The target is a bacterial type II toxin-antitoxin system mRNA interferase toxin of the RelE/StbE family.

Target sequence: MKKTIRIIPHKNFTKQLSKQSPKVRTKAQERLHIFMQDPFNRTLNNHALTGKWDGHRSINISGDIRAIYKHSDNNIAIFIAIGSHSSLYR

Starting minibinder sequence: NEPLLKTVKDAYDFLADAVSKGKPVSDDDEDAVFGALLRVLFFLLFQVLPNDKFGEQAEDLFIELHKASKKSHKAIVKVMKKMYDFIEEISQ

Predicted starting complex, target first:
């Protein structure tokens, strides 16, 4: 049986999430639910990042809103940040 | 929040019973318990935002659950008690 991926929100992720609109927070909840079932579901556009976020990955939330995470151990995903493309790469 | 309380209660009853009887817990059962608890914590986090106090409490429970999983099943049982209490607190 496949191990369940474990999600841990970083304090920065939670702070940024609380600043999003209710509509964006609702979408984030839907996307993270999909992530927990299948991190590579096509709707997530899960892909590796380079440069500033080297060693991290991105998933799509809504519009230009992305969530950034990294693996800590085999089955642990630490969500680091959420925001618009411009805010995340500033 | 009755479905969330039931989920935590069922996981607690299962794991606490195994701990009290010294029964081994299969990898599959452990993973199922963790999956259920993570789903509960995930929904709780989104339910309480943007409330800063409750958001911080939910974050702490994620961290505690992760640390407990590296220690023992008894440690996980203690986190489940905290999760149950948290759900009751935010449901008032």

All structures and binding outcomes described here are computed rather than measured.

## Mutant 1: p.Leu45Arg

The predicted binding outcome for p.Leu45Arg, with the starting design as the baseline, is a loss. Leu45, in the binder's second helix, only grazes target Thr14. With arginine there, the binder cannot be placed on the target with confidence, so there are no new contacts to read. A long, charged side chain may be hard to accommodate so close to the target. Leu45 stays.

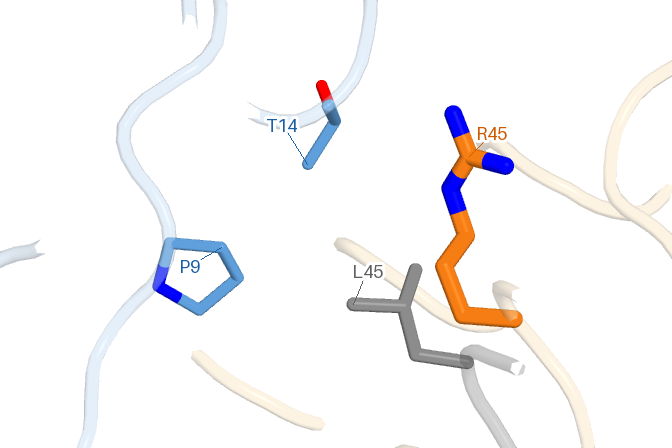
The p.Leu45Arg substitution, with the old side chain in gray, the new one in orange, and target Pro9 and Thr14 in blue. Each close-up shows one of several predicted models, with close polar atoms joined by dashes; only those that persist from model to model count as bonds in the text.

## Mutant 2: p.Asp28Val

If p.Asp28Val goes ahead, the baseline is expected to be the better binder. Asp28, also in the second helix, rests against target Met1, while the valine mutant has no reliable bound position. Valine branches at its beta carbon, next to the backbone, which tends to disfavor a helix and could be the trouble at this spot. The substitution is dropped.

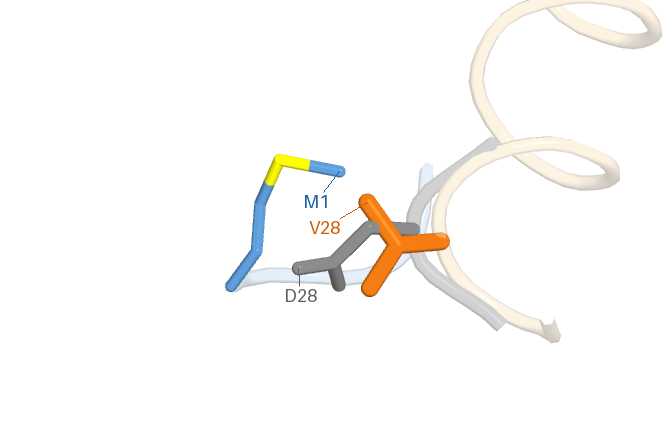
The p.Asp28Val mutant laid onto the earlier design's pose, with target Met1.

## Mutant 3: p.Pro50Asp

Judged against the baseline, p.Pro50Asp confers improved predicted binding. Pro50 sits in the loop after the binder's second helix and touches target Ser18. Aspartate instead forms a salt bridge with target Arg25. Elsewhere, binder Phe42 picks up target Ile7, and binder Phe43 lets go of target Gln29.

The likeliest source of the gain is the pairing of a negative carboxylate with a positive guanidinium group, which proline cannot offer. This mutant becomes the baseline.

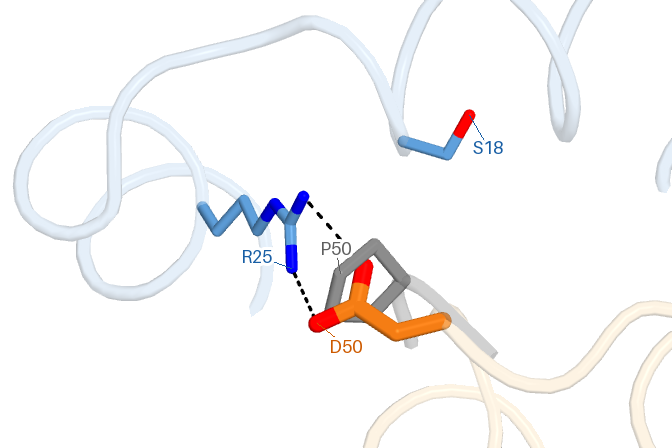
The p.Pro50Asp substitution with target Ser18 and Arg25.

## Mutant 4: p.Asp50Thr

The p.Asp50Thr substitution is worth a look, because it severely impairs modelled binding. Threonine can form hydrogen bonds, but it lacks the charge that pairs binder Asp50 with target Arg25. That supports a role for the salt bridge, although the mutant complex is too uncertain to show what else changes. Asp50 is kept.

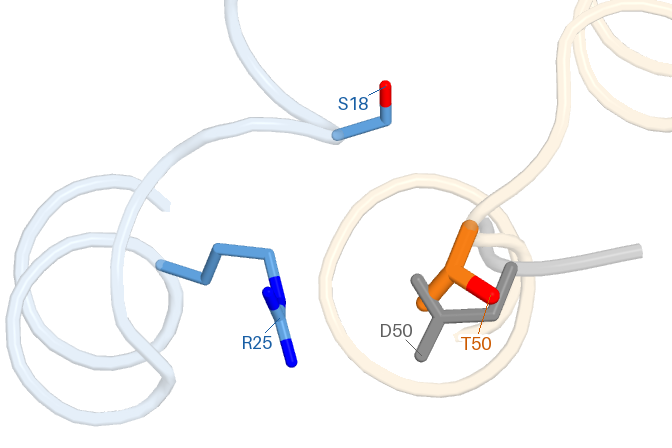
The p.Asp50Thr substitution with target Ser18 and Arg25.

## Mutant 5: p.Leu38Tyr

The p.Leu38Tyr mutant shows improved predicted binding over the baseline. Leu38, in the second helix, lies against target Arg6 and Met36, and tyrosine retains only the Arg6 contact. Binder Phe42 also parts from target Ile7, and binder Ser69 loses its hydrogen bond to target Arg6.

A design can therefore improve while shedding contacts. An aromatic ring may suit arginine's flat, charged end better than leucine does, but the contacts alone do not establish this. Tyr38 joins Asp50 in the baseline.

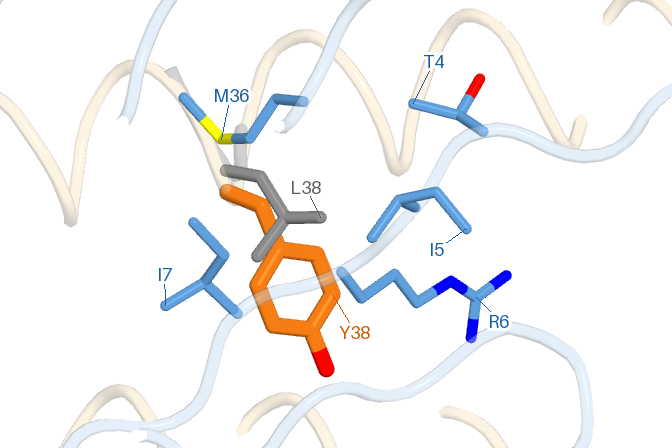
The p.Leu38Tyr substitution with target Thr4, Ile5, Arg6, Ile7 and Met36.

## Mutant 6: p.Phe46Arg

For p.Phe46Arg, the computed outcome against the baseline is a large loss. Phe46, late in the second helix, nestles among target Leu17, Ala28, Gln29 and Leu32. Arginine leaves the nonpolar members of that group and hydrogen-bonds to target Thr26 and Gln29. Nearby, binder Tyr38 and Phe42 reach target Ile7, binder Arg39 meets target His33, and Phe42 loses target Met36.

The new hydrogen bonds apparently do not make up for bringing a charge to a largely hydrophobic patch. The baseline keeps Phe46.

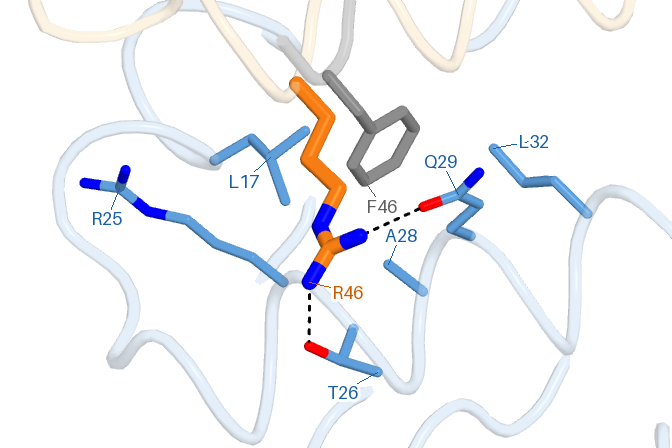
The p.Phe46Arg substitution with target Leu17, Arg25, Thr26, Ala28, Gln29 and Leu32.

## Mutant 7: p.Asp31Thr

If p.Asp31Thr is made, the baseline is predicted to remain the stronger binder. From the second helix, Asp31 touches target Lys3 and hydrogen-bonds to both the backbone and the side chain of target Thr4. Threonine makes no lasting contact with the target. Its hydroxyl probably cannot reproduce the reach and geometry of the carboxylate, so Asp31 stays.

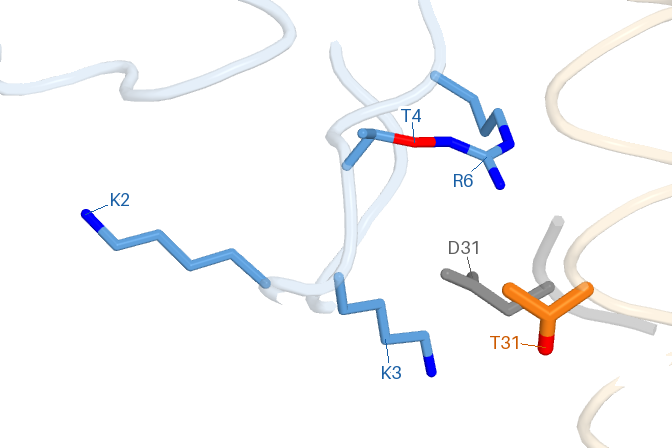
The p.Asp31Thr substitution with target Lys2, Lys3, Thr4 and Arg6.

## Mutant 8: p.Leu49Gln

Relative to the baseline, p.Leu49Gln confers greatly diminished binding in the prediction. Leu49, in the binder's loop, leans on target Leu17. Glutamine contacts target Ser18 instead, while binder Phe42 gains target Ile7. Leucine and glutamine are similar in size, which points to polarity as the cause: an amide is a poor partner for a hydrocarbon side chain. Leu49 is retained.

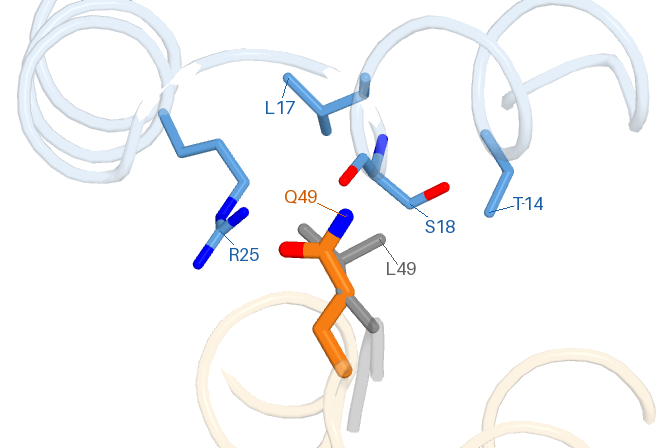
The p.Leu49Gln substitution with target Thr14, Leu17, Ser18 and Arg25.

## Mutant 9: p.Phe46Met

The p.Phe46Met substitution deserves a look, because it leaves predicted binding about where the baseline has it. Methionine keeps the ring's contacts with target Leu17 and Gln29, gives up target Ala28 and Leu32, and adds target Arg25. Binder Phe42 trades target Met36 for Ile7. Read beside the arginine mutant, this suggests that the position needs nonpolar character more than an aromatic ring. With no clear gain, Phe46 stays.

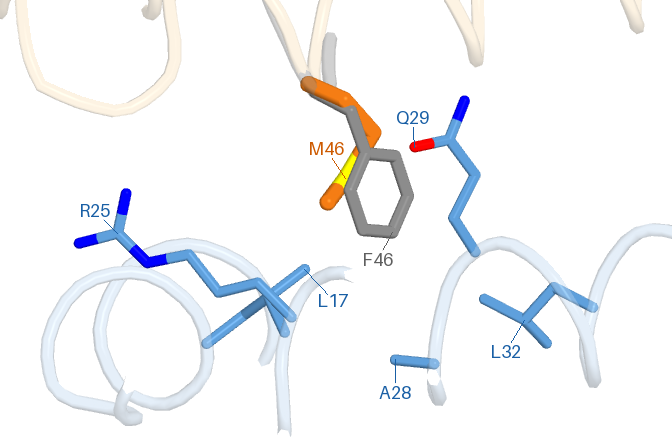
The p.Phe46Met substitution with target Leu17, Arg25, Ala28, Gln29 and Leu32.

## Mutant 10: p.Asp28Ser

The p.Asp28Ser mutant shows essentially unchanged modelled binding. In the current baseline, binder Asp28 has no persistent contact with the target, and serine makes none either. The negative charge seems dispensable here, in contrast to the one at binder position 50. The baseline stands.

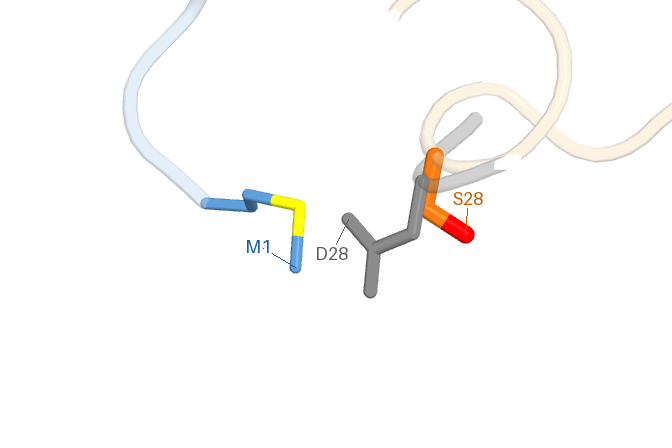
The p.Asp28Ser substitution with target Met1.

## Mutant 11: p.Asp28Ala

The predicted outcome for p.Asp28Ala, compared with the baseline, is a wash. Neither aspartate nor alanine holds on to the target from this position. Since serine and alanine are both tolerated, valine's earlier loss more plausibly reflects its branched shape than the removal of aspartate, though it is judged against a different baseline. Asp28 remains.

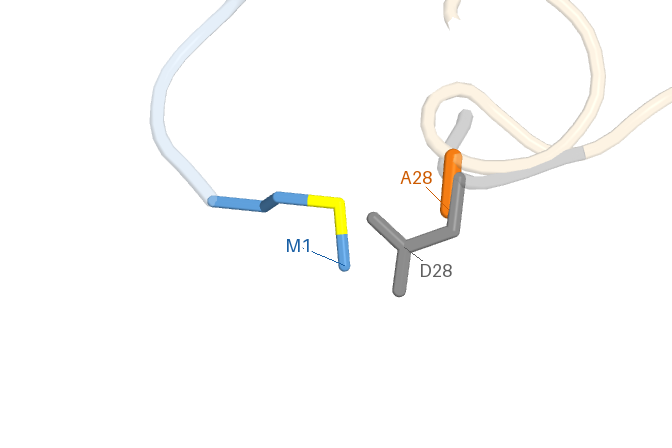
The p.Asp28Ala substitution with target Met1.

## Mutant 12: p.Tyr38Pro

If p.Tyr38Pro goes ahead, the baseline is expected to be the better binder by far. Proline still touches target Arg6, as tyrosine does, and binder Phe42 gains target Ile7. However, binder Asp31 loses its hydrogen bond to the backbone of target Thr4.

Proline lacks the backbone amide hydrogen that a helix relies on. It may distort the second helix, which would explain an effect two turns away. Tyr38 is kept.

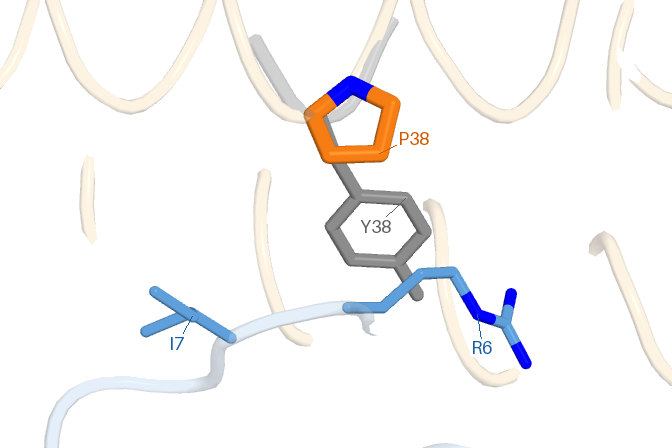
The p.Tyr38Pro substitution with target Arg6 and Ile7.

## Mutant 13: p.Phe42Ile

Judged against the baseline, p.Phe42Ile confers a large improvement in predicted binding. Phe42, in the second helix, spreads across Gln29, Leu32, His33 and Met36 on a target helix. Isoleucine keeps only His33 and Met36, but binder Arg39 and Phe43 now both settle against target His33.

One reading is that the ring is too bulky here, and that a smaller hydrophobic side chain lets the neighboring residues fit more closely. Ile42 is carried forward with Tyr38 and Asp50.

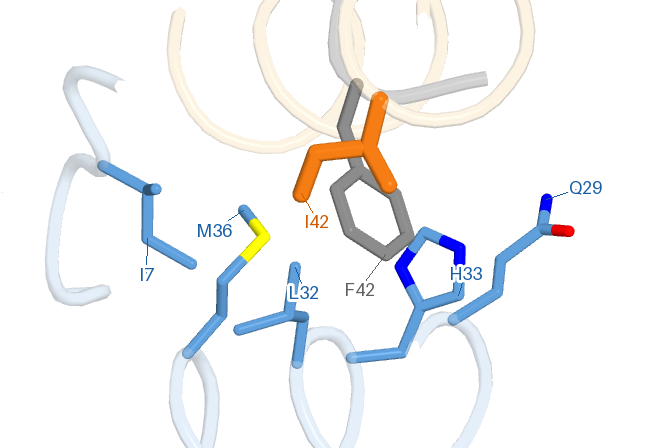
The p.Phe42Ile substitution with target Ile7, Gln29, Leu32, His33 and Met36.

## Mutant 14: p.Leu49Ala

The p.Leu49Ala substitution merits attention, because it weakens computed binding relative to the new baseline. Binder Leu49 now contacts target Leu17 and Arg25, whereas alanine contacts target Leu17 and Ser18. Binder Phe46 gains target Phe13, but the salt bridge from binder Asp50 to target Arg25 disappears. Binder Asp31 and Phe43 also lose target Lys3 and His33, respectively.

Together with the glutamine mutant, this implies that the position needs both bulk and hydrophobicity, perhaps partly to hold the salt bridge in place. Leu49 stays.

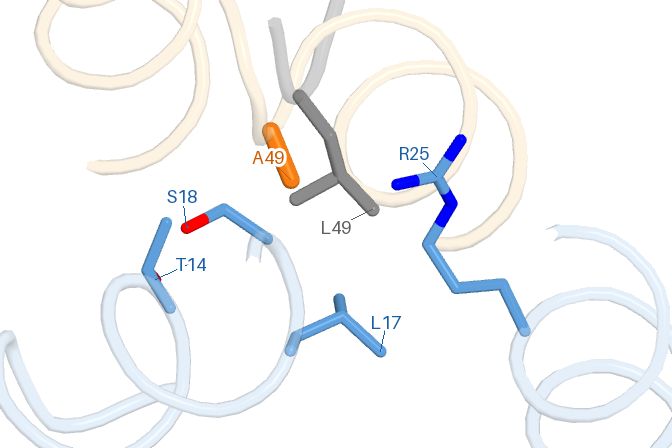
The p.Leu49Ala substitution with target Thr14, Leu17, Ser18 and Arg25.

## Mutant 15: p.Arg39Ala

The p.Arg39Ala mutant shows about the same predicted binding as the baseline. Arg39, in the second helix, lies along target His33 and Met36, which alanine scarcely reaches. Removing most of the side chain costs little, so its contact with His33 is unlikely to explain the benefit of binder Ile42 on its own. The substitution is not adopted.

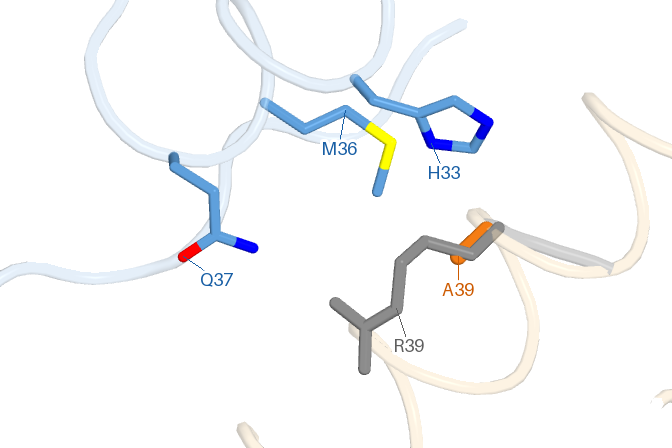
The p.Arg39Ala substitution with target His33, Met36 and Gln37.

## Mutant 16: p.Phe46Val

With the baseline as the point of comparison, the modelled outcome for p.Phe46Val is a wash. Binder Phe46 contacts target Leu17, Arg25, Ala28, Gln29 and Leu32, and valine keeps only Arg25. Meanwhile, binder Arg39 gains a backbone-mediated hydrogen bond with target His33, binder Ile42 reaches target Gln29, and binder Leu49 reaches target Ser18.

These adjustments may offset the smaller side chain. Like methionine, valine preserves the nonpolar character that arginine removes. Phe46 is retained.

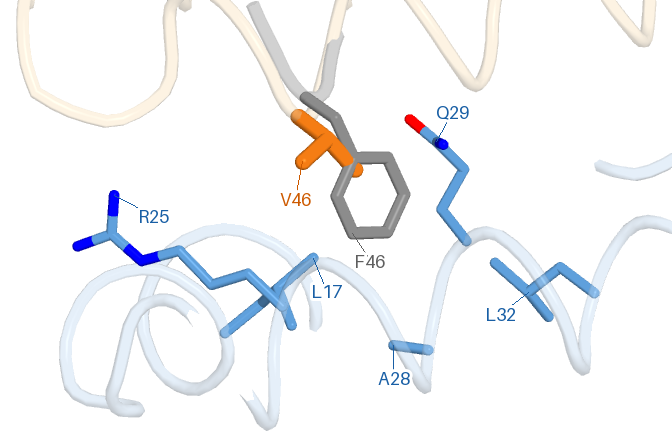
The p.Phe46Val substitution with target Leu17, Arg25, Ala28, Gln29 and Leu32.

## Mutant 17: p.Phe43Val

If p.Phe43Val is made, the mutant is predicted to roughly match the baseline. Phe43, in the second helix, sits against target Gln29 and His33, and valine only brushes them. The ring's contacts thus appear to contribute little, a reminder that a residue can touch the target without being essential. The baseline is unchanged.

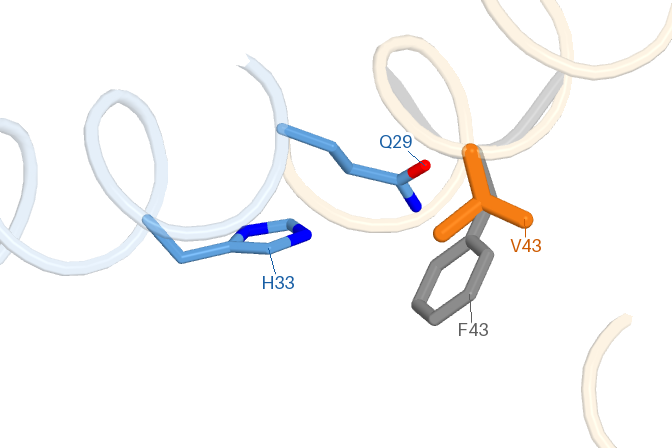
The p.Phe43Val substitution with target Gln29 and His33.

## Mutant 18: p.Glu59Asp

Set against the baseline, p.Glu59Asp confers no appreciable change in predicted binding. Glu59, in the binder's third helix, touches and hydrogen-bonds to target Thr14. Aspartate does the same despite being one methylene shorter, and binder Leu49 gains target Ser18. Either acid seems able to reach its partner, and Glu59 stays.

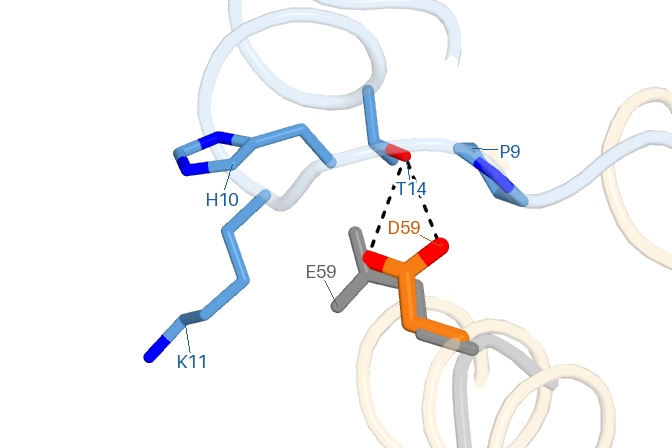
The p.Glu59Asp substitution with target Pro9, His10, Lys11 and Thr14.

## The resulting design

The best design overall carries p.Leu38Tyr, p.Phe42Ile and p.Pro50Asp. It is predicted to bind far better than the starting design, and its interface is modelled with confidence.

Final sequence: NEPLLKTVKDAYDFLADAVSKGKPVSDDDEDAVFGALYRVLIFLLFQVLDNDKFGEQAEDLFIELHKASKKSHKAIVKVMKKMYDFIEEISQ

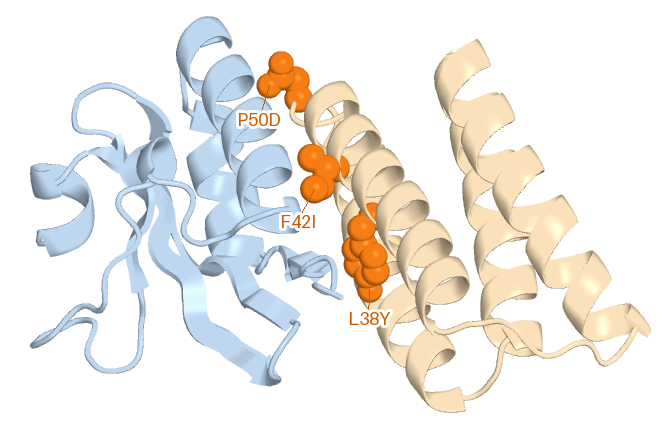
The whole final complex, with the target in pale blue, the binder in pale orange, and the side chains that differ from the start as orange spheres.

## What this target wants

The predictions favor a binder whose second helix and following loop combine well-fitted hydrophobic side chains with an acid at each end. At one end, binder Asp31 hydrogen-bonds to target Thr4, and at the other, binder Asp50 pairs with target Arg25. Between them, tyrosine is preferred to leucine at position 38, facing target Arg6, and isoleucine is strongly preferred to phenylalanine at 42, facing target His33 and Met36. Position 46 accepts nonpolar side chains of several sizes, while 49 does best with leucine against target Leu17 and Arg25.

Other binder positions look more forgiving, with serine or alanine tolerated at 28, alanine at 39, valine at 43 and aspartate at 59, each tested singly. Binder Phe34 contacts target Arg6, binder Phe62 contacts target Ile7 and Pro9, and binder His66 contacts target Ile8 and Ile76, but no mutant tests their importance.

The predictions argue against arginine at binder positions 45 and 46, glutamine or alanine at 49, threonine in place of the acids at 31 and 50, valine at 28, and proline within the helix at 38. Throughout, they reward side chains whose size and chemistry suit the opposing surface, even when those side chains touch fewer target residues.